The starting design was a 69-residue minibinder with three helices, set against a flavin reductase family protein from an unclassified Sphingomonas. All structures and outcomes here came from prediction, and none was checked at the bench.

Target sequence: MTDIRSDFLQGMSLAASTVNIVTTDGPHGKAGVTVSAMTSVSADGARPVLLVCINQACSGAGPIIANGVFAVNVLRENQAAISDTFAGRLGERGEGRFDCAHWTRSETGVPMLADALVAFDCRLLDQQMIGTHHVLFGSVEAVQLSTPGKPLIYANRSYAVPAELGPDSVLAAGSRH

Starting binder: SDEDEEEGMKEVEELIKEAVKYFREGDLEGAAKTFRQIGEIAEGLSEASAEAVIQLLVQSFQEDFAQQQ

Predicted complex (target, then binder):
Amino acid sequence: MTDIRSDFLQGMSLAASTVNIVTTDGPHGKAGVTVSAMTSVSADGARPVLLVCINQACSGAGPIIANGVFAVNVLRENQAAISDTFAGRLGERGEGRFDCAHWTRSETGVPMLADALVAFDCRLLDQQMIGTHHVLFGSVEAVQLSTPGKPLIYANRSYAVPAELGPDSVLAAGSRH
Amino acid sequence: SDEDEEEGMKEVEELIKEAVKYFREGDLEGAAKTFRQIGEIAEGLSEASAEAVIQLLVQSFQEDFAQQQ
Repeated sequence: MTDIRSDFLQGMSLAASTVNIVTTDGPHGKAGVTVSAMTSVSADGARPVLLVCINQACSGAGPIIANGVFAVNVLRENQAAISDTFAGRLGERGEGRFDCAHWTRSETGVPMLADALVAFDCRLLDQQMIGTHHVLFGSVEAVQLSTPGKPLIYANRSYAVPAELGPDSVLAAGSRH
Repeated sequence: SDEDEEEGMKEVEELIKEAVKYFREGDLEGAAKTFRQIGEIAEGLSEASAEAVIQLLVQSFQEDFAQQQ
């Protein structure tokens, strides 16, 4: 008999998410960290709002919060190596991790991944500790749109890419004569 | 205990619904108060349950945003 809590946690690991690099630079240093917990919160009001969640053990968490500015760089399907670098899996540390890619700078001086699928330039609105993670709400001050493409996905403890649904799904919905 | 853990998760689920409502209404003060309450409860949860709280929070905002489209 399986524990319902254990089944719930395993089920949640199957939920797909984009893979993102949260980056900052400022008085408290230059840093970046890979996160998968990111979502839109609101597009209404003066500025859109998003959230990201950063494990407190990540060395980038402190600088991101203290600088109060950060970018959310959504990775493309072919950028898993960037994800691994900023997750600490490839041995690079500190600012050296930025050598894995080409970066531009936002108006606030935050590193923006030049070839990201999309990058959001954010100002920190609020943060709260939940368990071992900082939940950061960011006001989206600018958006760097790039060429169309597919996001890098994380699901079932592995990298994945989206696949398009076939045209037959349209025929299943039709009943017009 | 497992019973205390389940009770904490149910309370967090209700607070997440409140947080979604506060953000939809533009009530950042209410949202911040609610997140403090979630954080206090999560201090008593296992690491696995705290990770589930994060995933539930993200999913709840994603679902809310999609419904407004």

The binder's third helix made most of the contacts. Its Ser49 hydrogen-bonded to Arg5 on a target helix, while Ile54, Val58, Phe61 and Phe65 lay along the target's strands and adjoining loops. From the first and second helices, binder Phe23 and Phe35 both reached target Phe137.

## Mutant 1

p.Arg36Tyr + p.Ser49Thr + p.Gln59Met ranked lower than the start and was dropped. The complex could not be modelled reliably. Binder Ser49 had hydrogen-bonded to target Arg5, whereas Arg36 and Gln59 had only grazed the target. Threonine's extra methyl may have disturbed that bond, but this was not isolated.

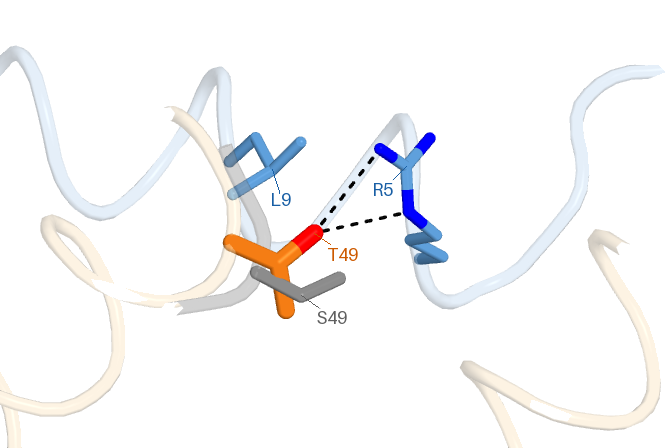
p.Ser49Thr near target Arg5 and Leu9, with the old side chain gray, the new one orange and target residues blue. These views use one predicted model apiece and draw its polar contacts as dashes; the text counts only contacts that most of the models share.

## Mutant 2

p.Phe23Ile + p.Gln62His underperformed in silico and was discarded. Binder Phe23 had rested against target Val41 and Phe137, and Gln62 against target Thr39. No dependable pose emerged, so it is only an inference that branched isoleucine replaced the flat ring poorly.

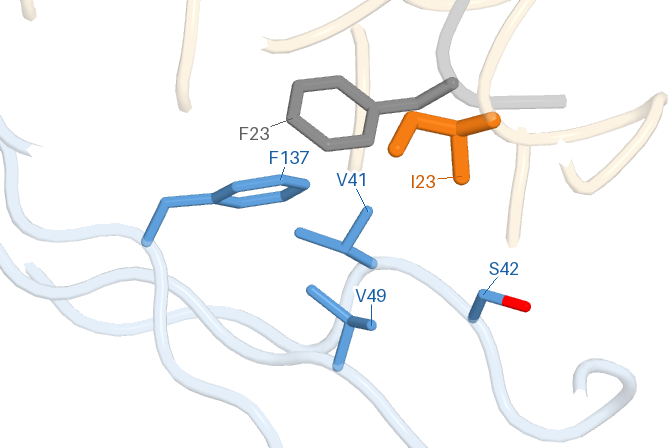
p.Phe23Ile with target Val41, Ser42, Val49 and Phe137.

## Mutant 3

p.Glu13Arg + p.Leu57Ile + p.Gln68Arg was predicted to improve binding and became the best design so far. Binder Gln68 had only brushed target Asp44, but arginine formed a salt bridge with it, a plausible source of the gain. Binder position 57 stayed in light contact and position 13 stayed off the interface, while Phe61 lost contact with target Phe137.

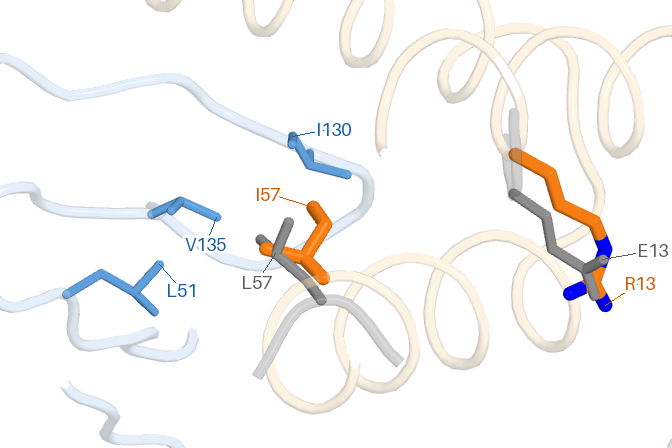
p.Leu57Ile and p.Glu13Arg, with target Leu51, Ile130 and Val135.

## Mutant 4

p.Ser46Thr + p.Phe61Ala ranked far lower and was not kept. Its placement on the target was uncertain. Binder Ser46 had been marginal to the interface, but Phe61 had covered target Val41 and Leu51. Cutting that ring back to a methyl probably left a hydrophobic patch unfilled.

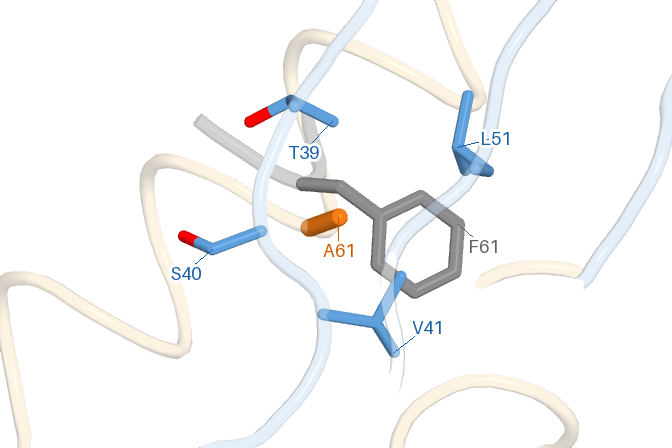
p.Phe61Ala with target Thr39, Ser40, Val41 and Leu51.

## Mutant 5

With p.Ala32Ser + p.Val58Leu, the design ranked far higher, and both changes were carried forward. Binder Ser32 hydrogen-bonded to target Asp126, which alanine had only skimmed. Leu58 kept valine's contacts with target Ala37 and Thr39 and also reached Leu51 and Cys53. The new hydroxyl and the longer hydrophobic side chain may both have contributed.

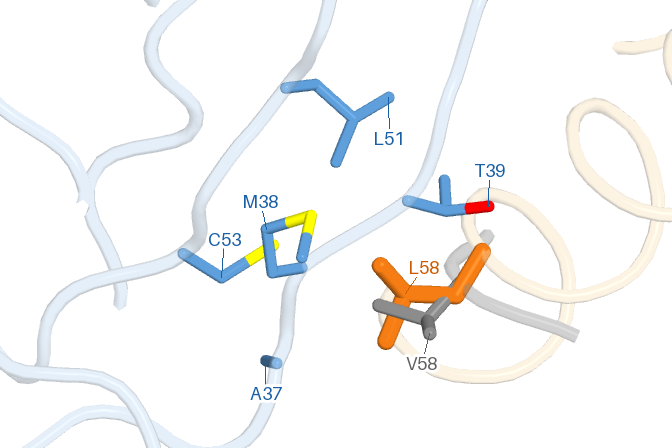
p.Val58Leu with target Ala37, Met38, Thr39, Leu51 and Cys53.

## Mutant 6

p.Phe23Leu + p.Arg36Met + p.Gly39Ala was expected to hurt badly and was set aside. Binder Leu23 still met target Val41 and Phe137, Met36 held target Gln128 more loosely than arginine had, and Ala39 remained peripheral. Binder Phe35 also lost target Ile130, and Phe65 lost target Ala43. Losing the ring at 23 may have mattered, though these modest shifts hardly explained so large a drop.

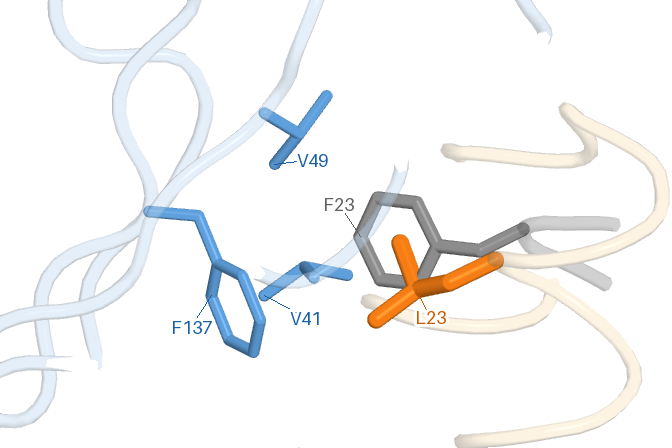
p.Phe23Leu with target Val41, Val49 and Phe137.

## Mutant 7

p.Phe35Leu + p.Gln62Lys outperformed the best design so far in silico and replaced it. Binder Leu35 retained target Gln128 and Phe137 but gave up Ile130. Lys62, like glutamine before it, only grazed target Thr39 and Ser40. The contacts did not account for the gain.

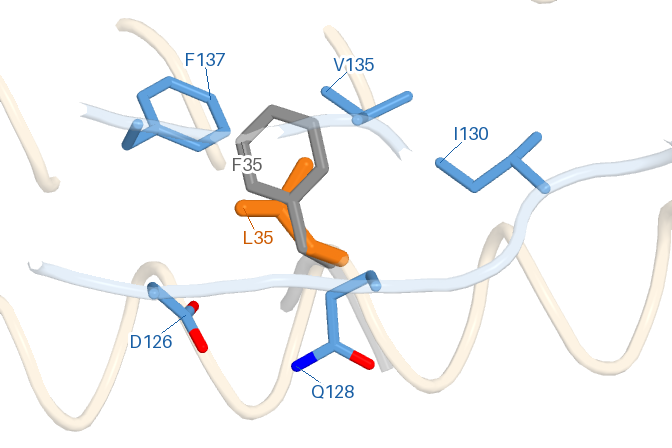
p.Phe35Leu with target Asp126, Gln128, Ile130, Val135 and Phe137.

## Mutant 8

p.Phe23Asp + p.Phe61Asp was predicted to impair binding severely and went no further. No trustworthy complex was obtained. Both binder rings had lain against target Val41 and Phe137, with Phe61 also on Leu51. Burying carboxylates against such nonpolar side chains would likely be costly.

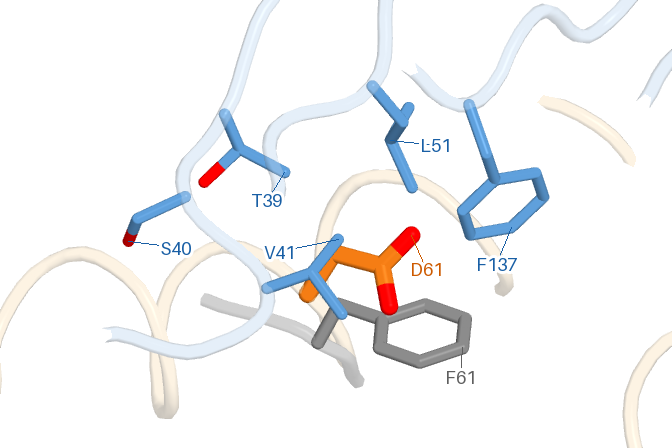
p.Phe61Asp, overlaid on the earlier design's pose, with target Thr39, Ser40, Val41, Leu51 and Phe137.

## Mutant 9

p.Ile38Val + p.Gly39Glu + p.Phe65Leu ranked lower and was dropped. Binder Phe65 had spanned target Ser40 through Ala43, whereas leucine only brushed Ser40, and Val38 loosened the hold on target Ile130. Binder Glu39 gained contact with target Gln128 and a hydrogen bond to the Met129 backbone, but the lost packing apparently outweighed these.

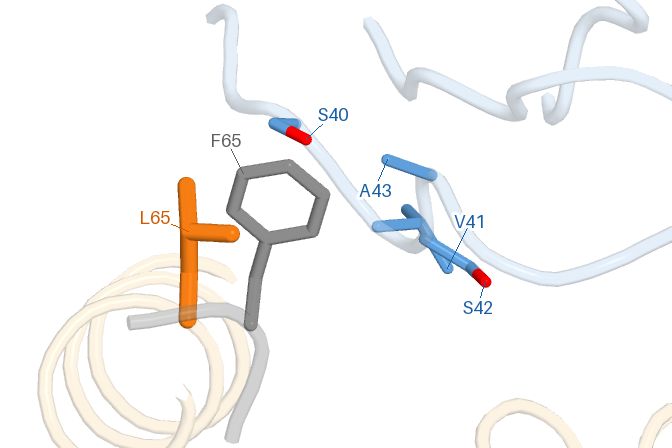
p.Phe65Leu with target Ser40, Val41, Ser42 and Ala43.

## Mutant 10

p.Phe23Tyr + p.Glu47Leu ranked about level with the best design so far, which stayed in place. Binder Tyr23 preserved the ring's contacts with target Val41 and Phe137 and added a hydrogen bond to Asp126. Leu47 came just within reach of target Thr132. The hydroxyl seemed tolerated, though the extra bond brought no net gain.

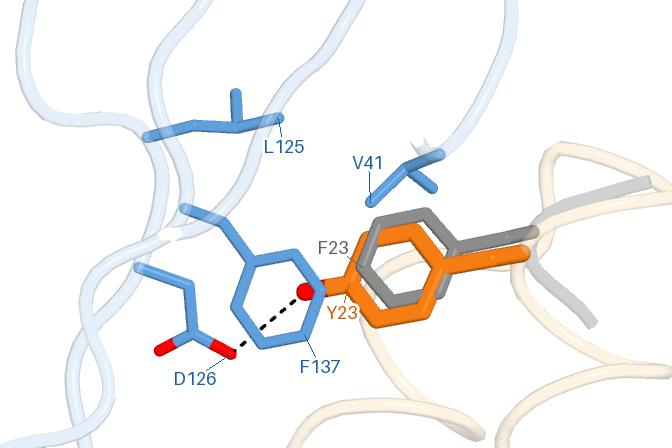
p.Phe23Tyr with target Val41, Leu125, Asp126 and Phe137.

## Mutant 11

p.Gly39Ala + p.Ile41Val made essentially no difference in silico and was not adopted. Binder Ala39, like glycine, only skirted target Met129 and Ile130, now brushing Gln128 too, and binder position 41 stayed off the interface. This suggested that alanine at 39 had not by itself sunk mutant 6.

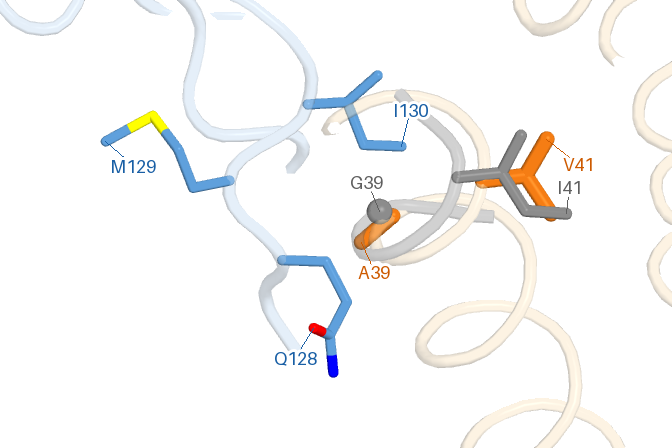
p.Gly39Ala and p.Ile41Val, with target Gln128, Met129 and Ile130.

## Mutant 12

p.Ser32Val + p.Leu35Ile + p.Phe65His underperformed by a wide margin in silico and was discarded. Binder Val32 touched target Asp126 but could not reproduce serine's hydrogen bonds to Asp126 and Gln128. His65 bonded to target Ser40 yet gave up Val41, Ser42 and Ala43. Binder Ile35 kept leucine's partners, making the other two changes the likelier causes.

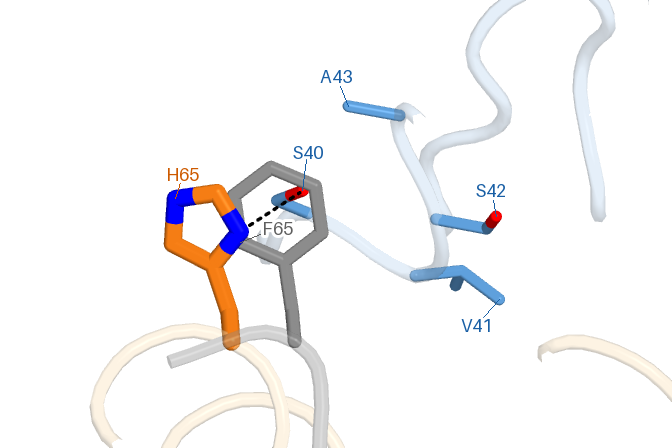
p.Phe65His with target Ser40, Val41, Ser42 and Ala43.

## Mutant 13

p.Ser32His + p.Ala48Trp + p.Arg68Tyr was expected to hurt and was not kept. Binder His32 held the hydrogen bond to target Asp126 but not the one to Gln128, and Tyr68 forfeited the salt bridge to target Asp44. Trp48 met target Ser6 and Leu9, where alanine had met Arg5. Its added bulk seemingly did not repay the polar losses.

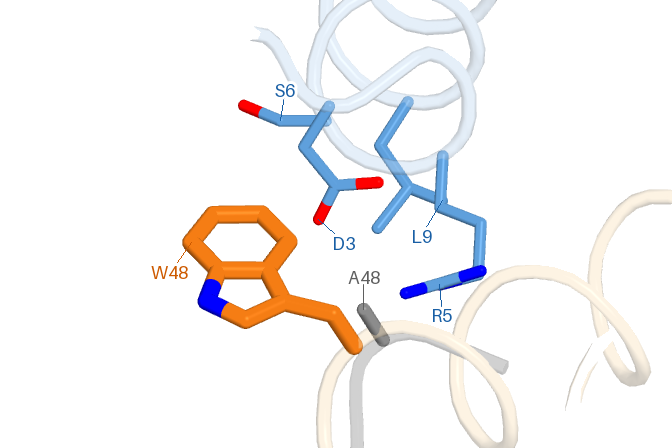
p.Ala48Trp with target Asp3, Arg5, Ser6 and Leu9.

## Mutant 14

p.Ala48Leu + p.Ile54Ala + p.Ile57Leu ranked far lower, leaving the best design so far unchanged. Binder Ile54 had fitted against target Cys53, Ile130 and His133, and alanine retained only Ile130. Leu57 made only glancing contacts, and Leu58 lost target Met38 and Cys53. The interface centre probably became underfilled, despite binder Leu48 gaining target Ile4.

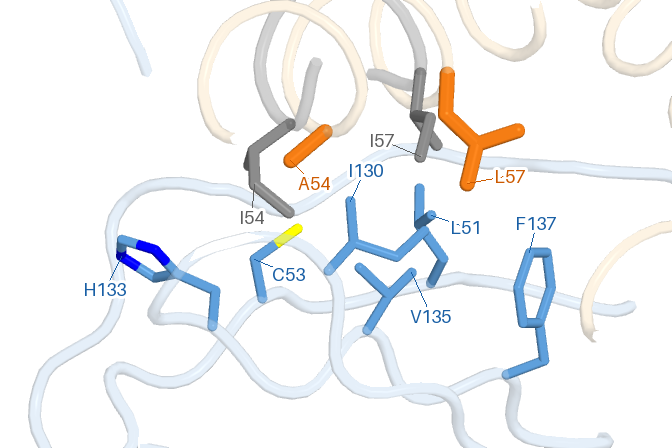
p.Ile54Ala and p.Ile57Leu, with target Leu51, Cys53, Ile130, His133, Val135 and Phe137.

## Mutant 15

p.Ser32His + p.Leu35His + p.Gly39Trp was predicted to impair binding sharply and was dropped. The model could not settle on a placement. Binder Ser32, Leu35 and Gly39 had faced the target stretch from Asp126 to Ile130, with Leu35 also on Phe137. Putting rings at all three sites may have crowded this face of the second helix.

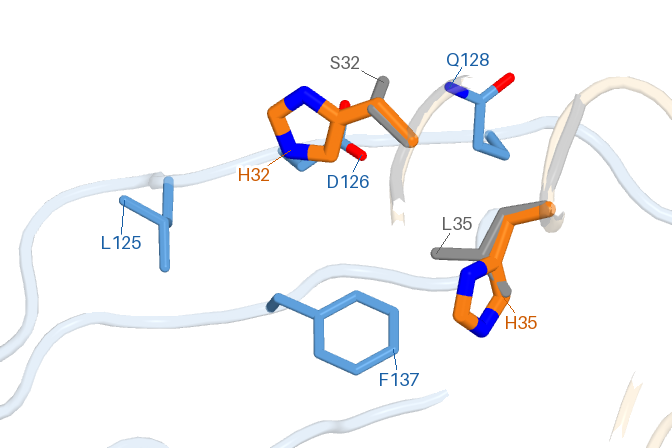
p.Leu35His and p.Ser32His, overlaid on the earlier design's pose, with target Leu125, Asp126, Gln128 and Phe137.

## Mutant 16

p.Ala48Leu + p.Val53Ala + p.Phe61Val underperformed in silico and was set aside. Binder Val61 touched target Thr39 and Val41 but no longer reached Leu51 or Phe137, and Ala53 let go of target Ile130. Leu48 spread over target Arg5, Ser6 and Leu9. Extra contact at the edge again appeared unable to offset smaller central side chains.

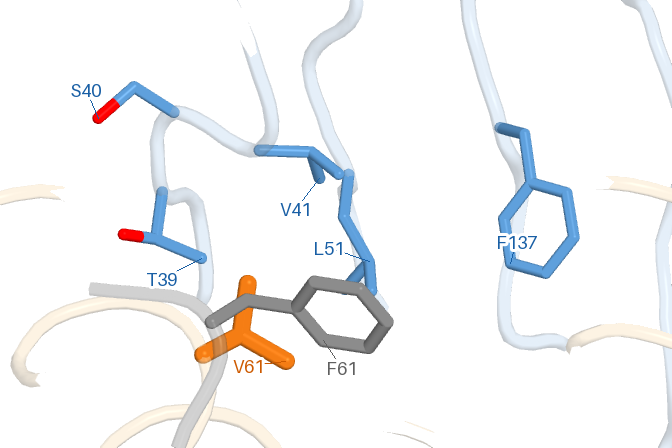
p.Phe61Val with target Thr39, Ser40, Val41, Leu51 and Phe137.

## Mutant 17

p.Phe23Tyr + p.Leu28Tyr + p.Ala52Met was expected to help and became the best design so far. Binder Met52 added target Arg5 to alanine's contact with Phe8. Tyr23 stayed on target Val41 and Phe137, and Tyr28 on Leu125. Binder Glu6 also formed a salt bridge with target Arg5, and Ser32 gained a backbone hydrogen bond to target Gln128. Since p.Phe23Tyr had appeared in a neutral mutant, the other changes seemed likelier contributors.

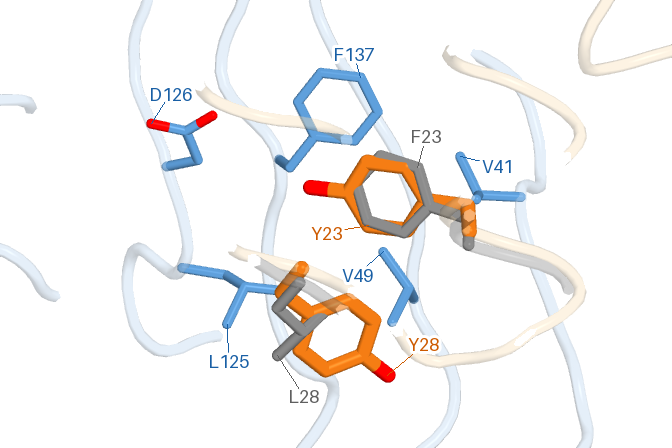
p.Phe23Tyr and p.Leu28Tyr, with target Val41, Val49, Leu125, Asp126 and Phe137.

## Mutant 18

p.Arg36Val + p.Phe61Tyr ranked far lower and was discarded. Binder Tyr61 kept target Val41, Leu51 and Phe137, and position 36 still only grazed target Gln128. However, binder Tyr28 lost target Leu125, and Ser32 lost its hydrogen bonds to Gln128. A hydroxyl in a nonpolar site may have shifted the fit, or valine, a poor helix former, may have unsettled the second helix.

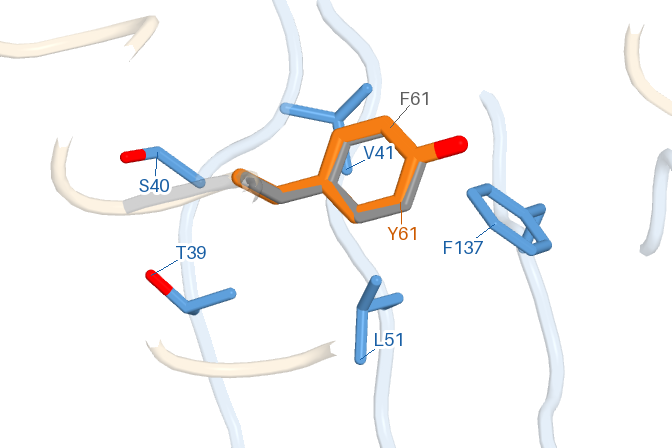
p.Phe61Tyr with target Thr39, Ser40, Val41, Leu51 and Phe137.

## The final design and what the target wants

Mutant 17 was the overall best, combining its own changes with those of mutants 3, 5 and 7. It ranked far higher than the start, with a confidently predicted interface.

Final binder: SDEDEEEGMKEVRELIKEAVKYYREGDYEGASKTLRQIGEIAEGLSEASAEMVIQLILQSFKEDFAQRQ

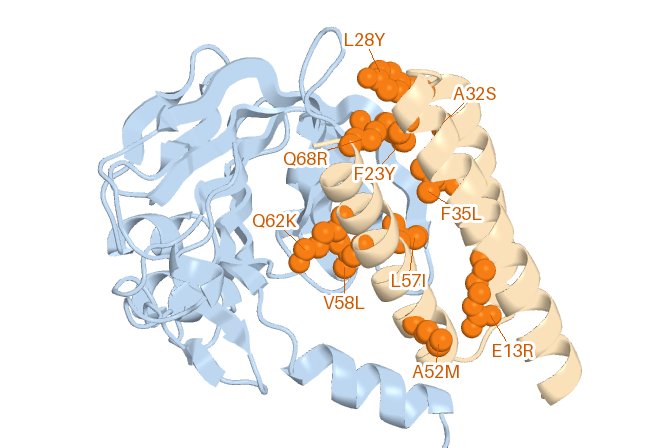
The whole final complex, with the target pale blue, the binder pale orange and side chains that differ from the start as orange spheres.

The predictions favored a well-filled hydrophobic centre: binder Ile54 and Leu58 around target Cys53, and Phe61 over target Val41, Leu51 and Phe137. Beside these, they favored phenylalanine or tyrosine at binder position 23, leucine at 35, and phenylalanine at 65 along target Ser40 to Ala43. Binder Ile38 and Ile57 covered target Ile130, and Met52 lay against target Arg5 and Phe8.

Around the rim, they favored a small hydrogen-bonding serine at binder position 32 for target Asp126 and Gln128, with binder Ser49 and Glu6 engaging target Arg5. Arginine was preferred at binder position 68, though in the final model it bonded to the target's Val41 backbone instead of Asp44.

The predictions disfavored mutants that shrank binder positions 54, 61 or 65, removed the ring at 23, enlarged Ser32, or put charge or a hydroxyl at 61. Every change was tested alongside others, so these preferences remained inferences, firmest for Phe61, where each replacement came with a lower rank.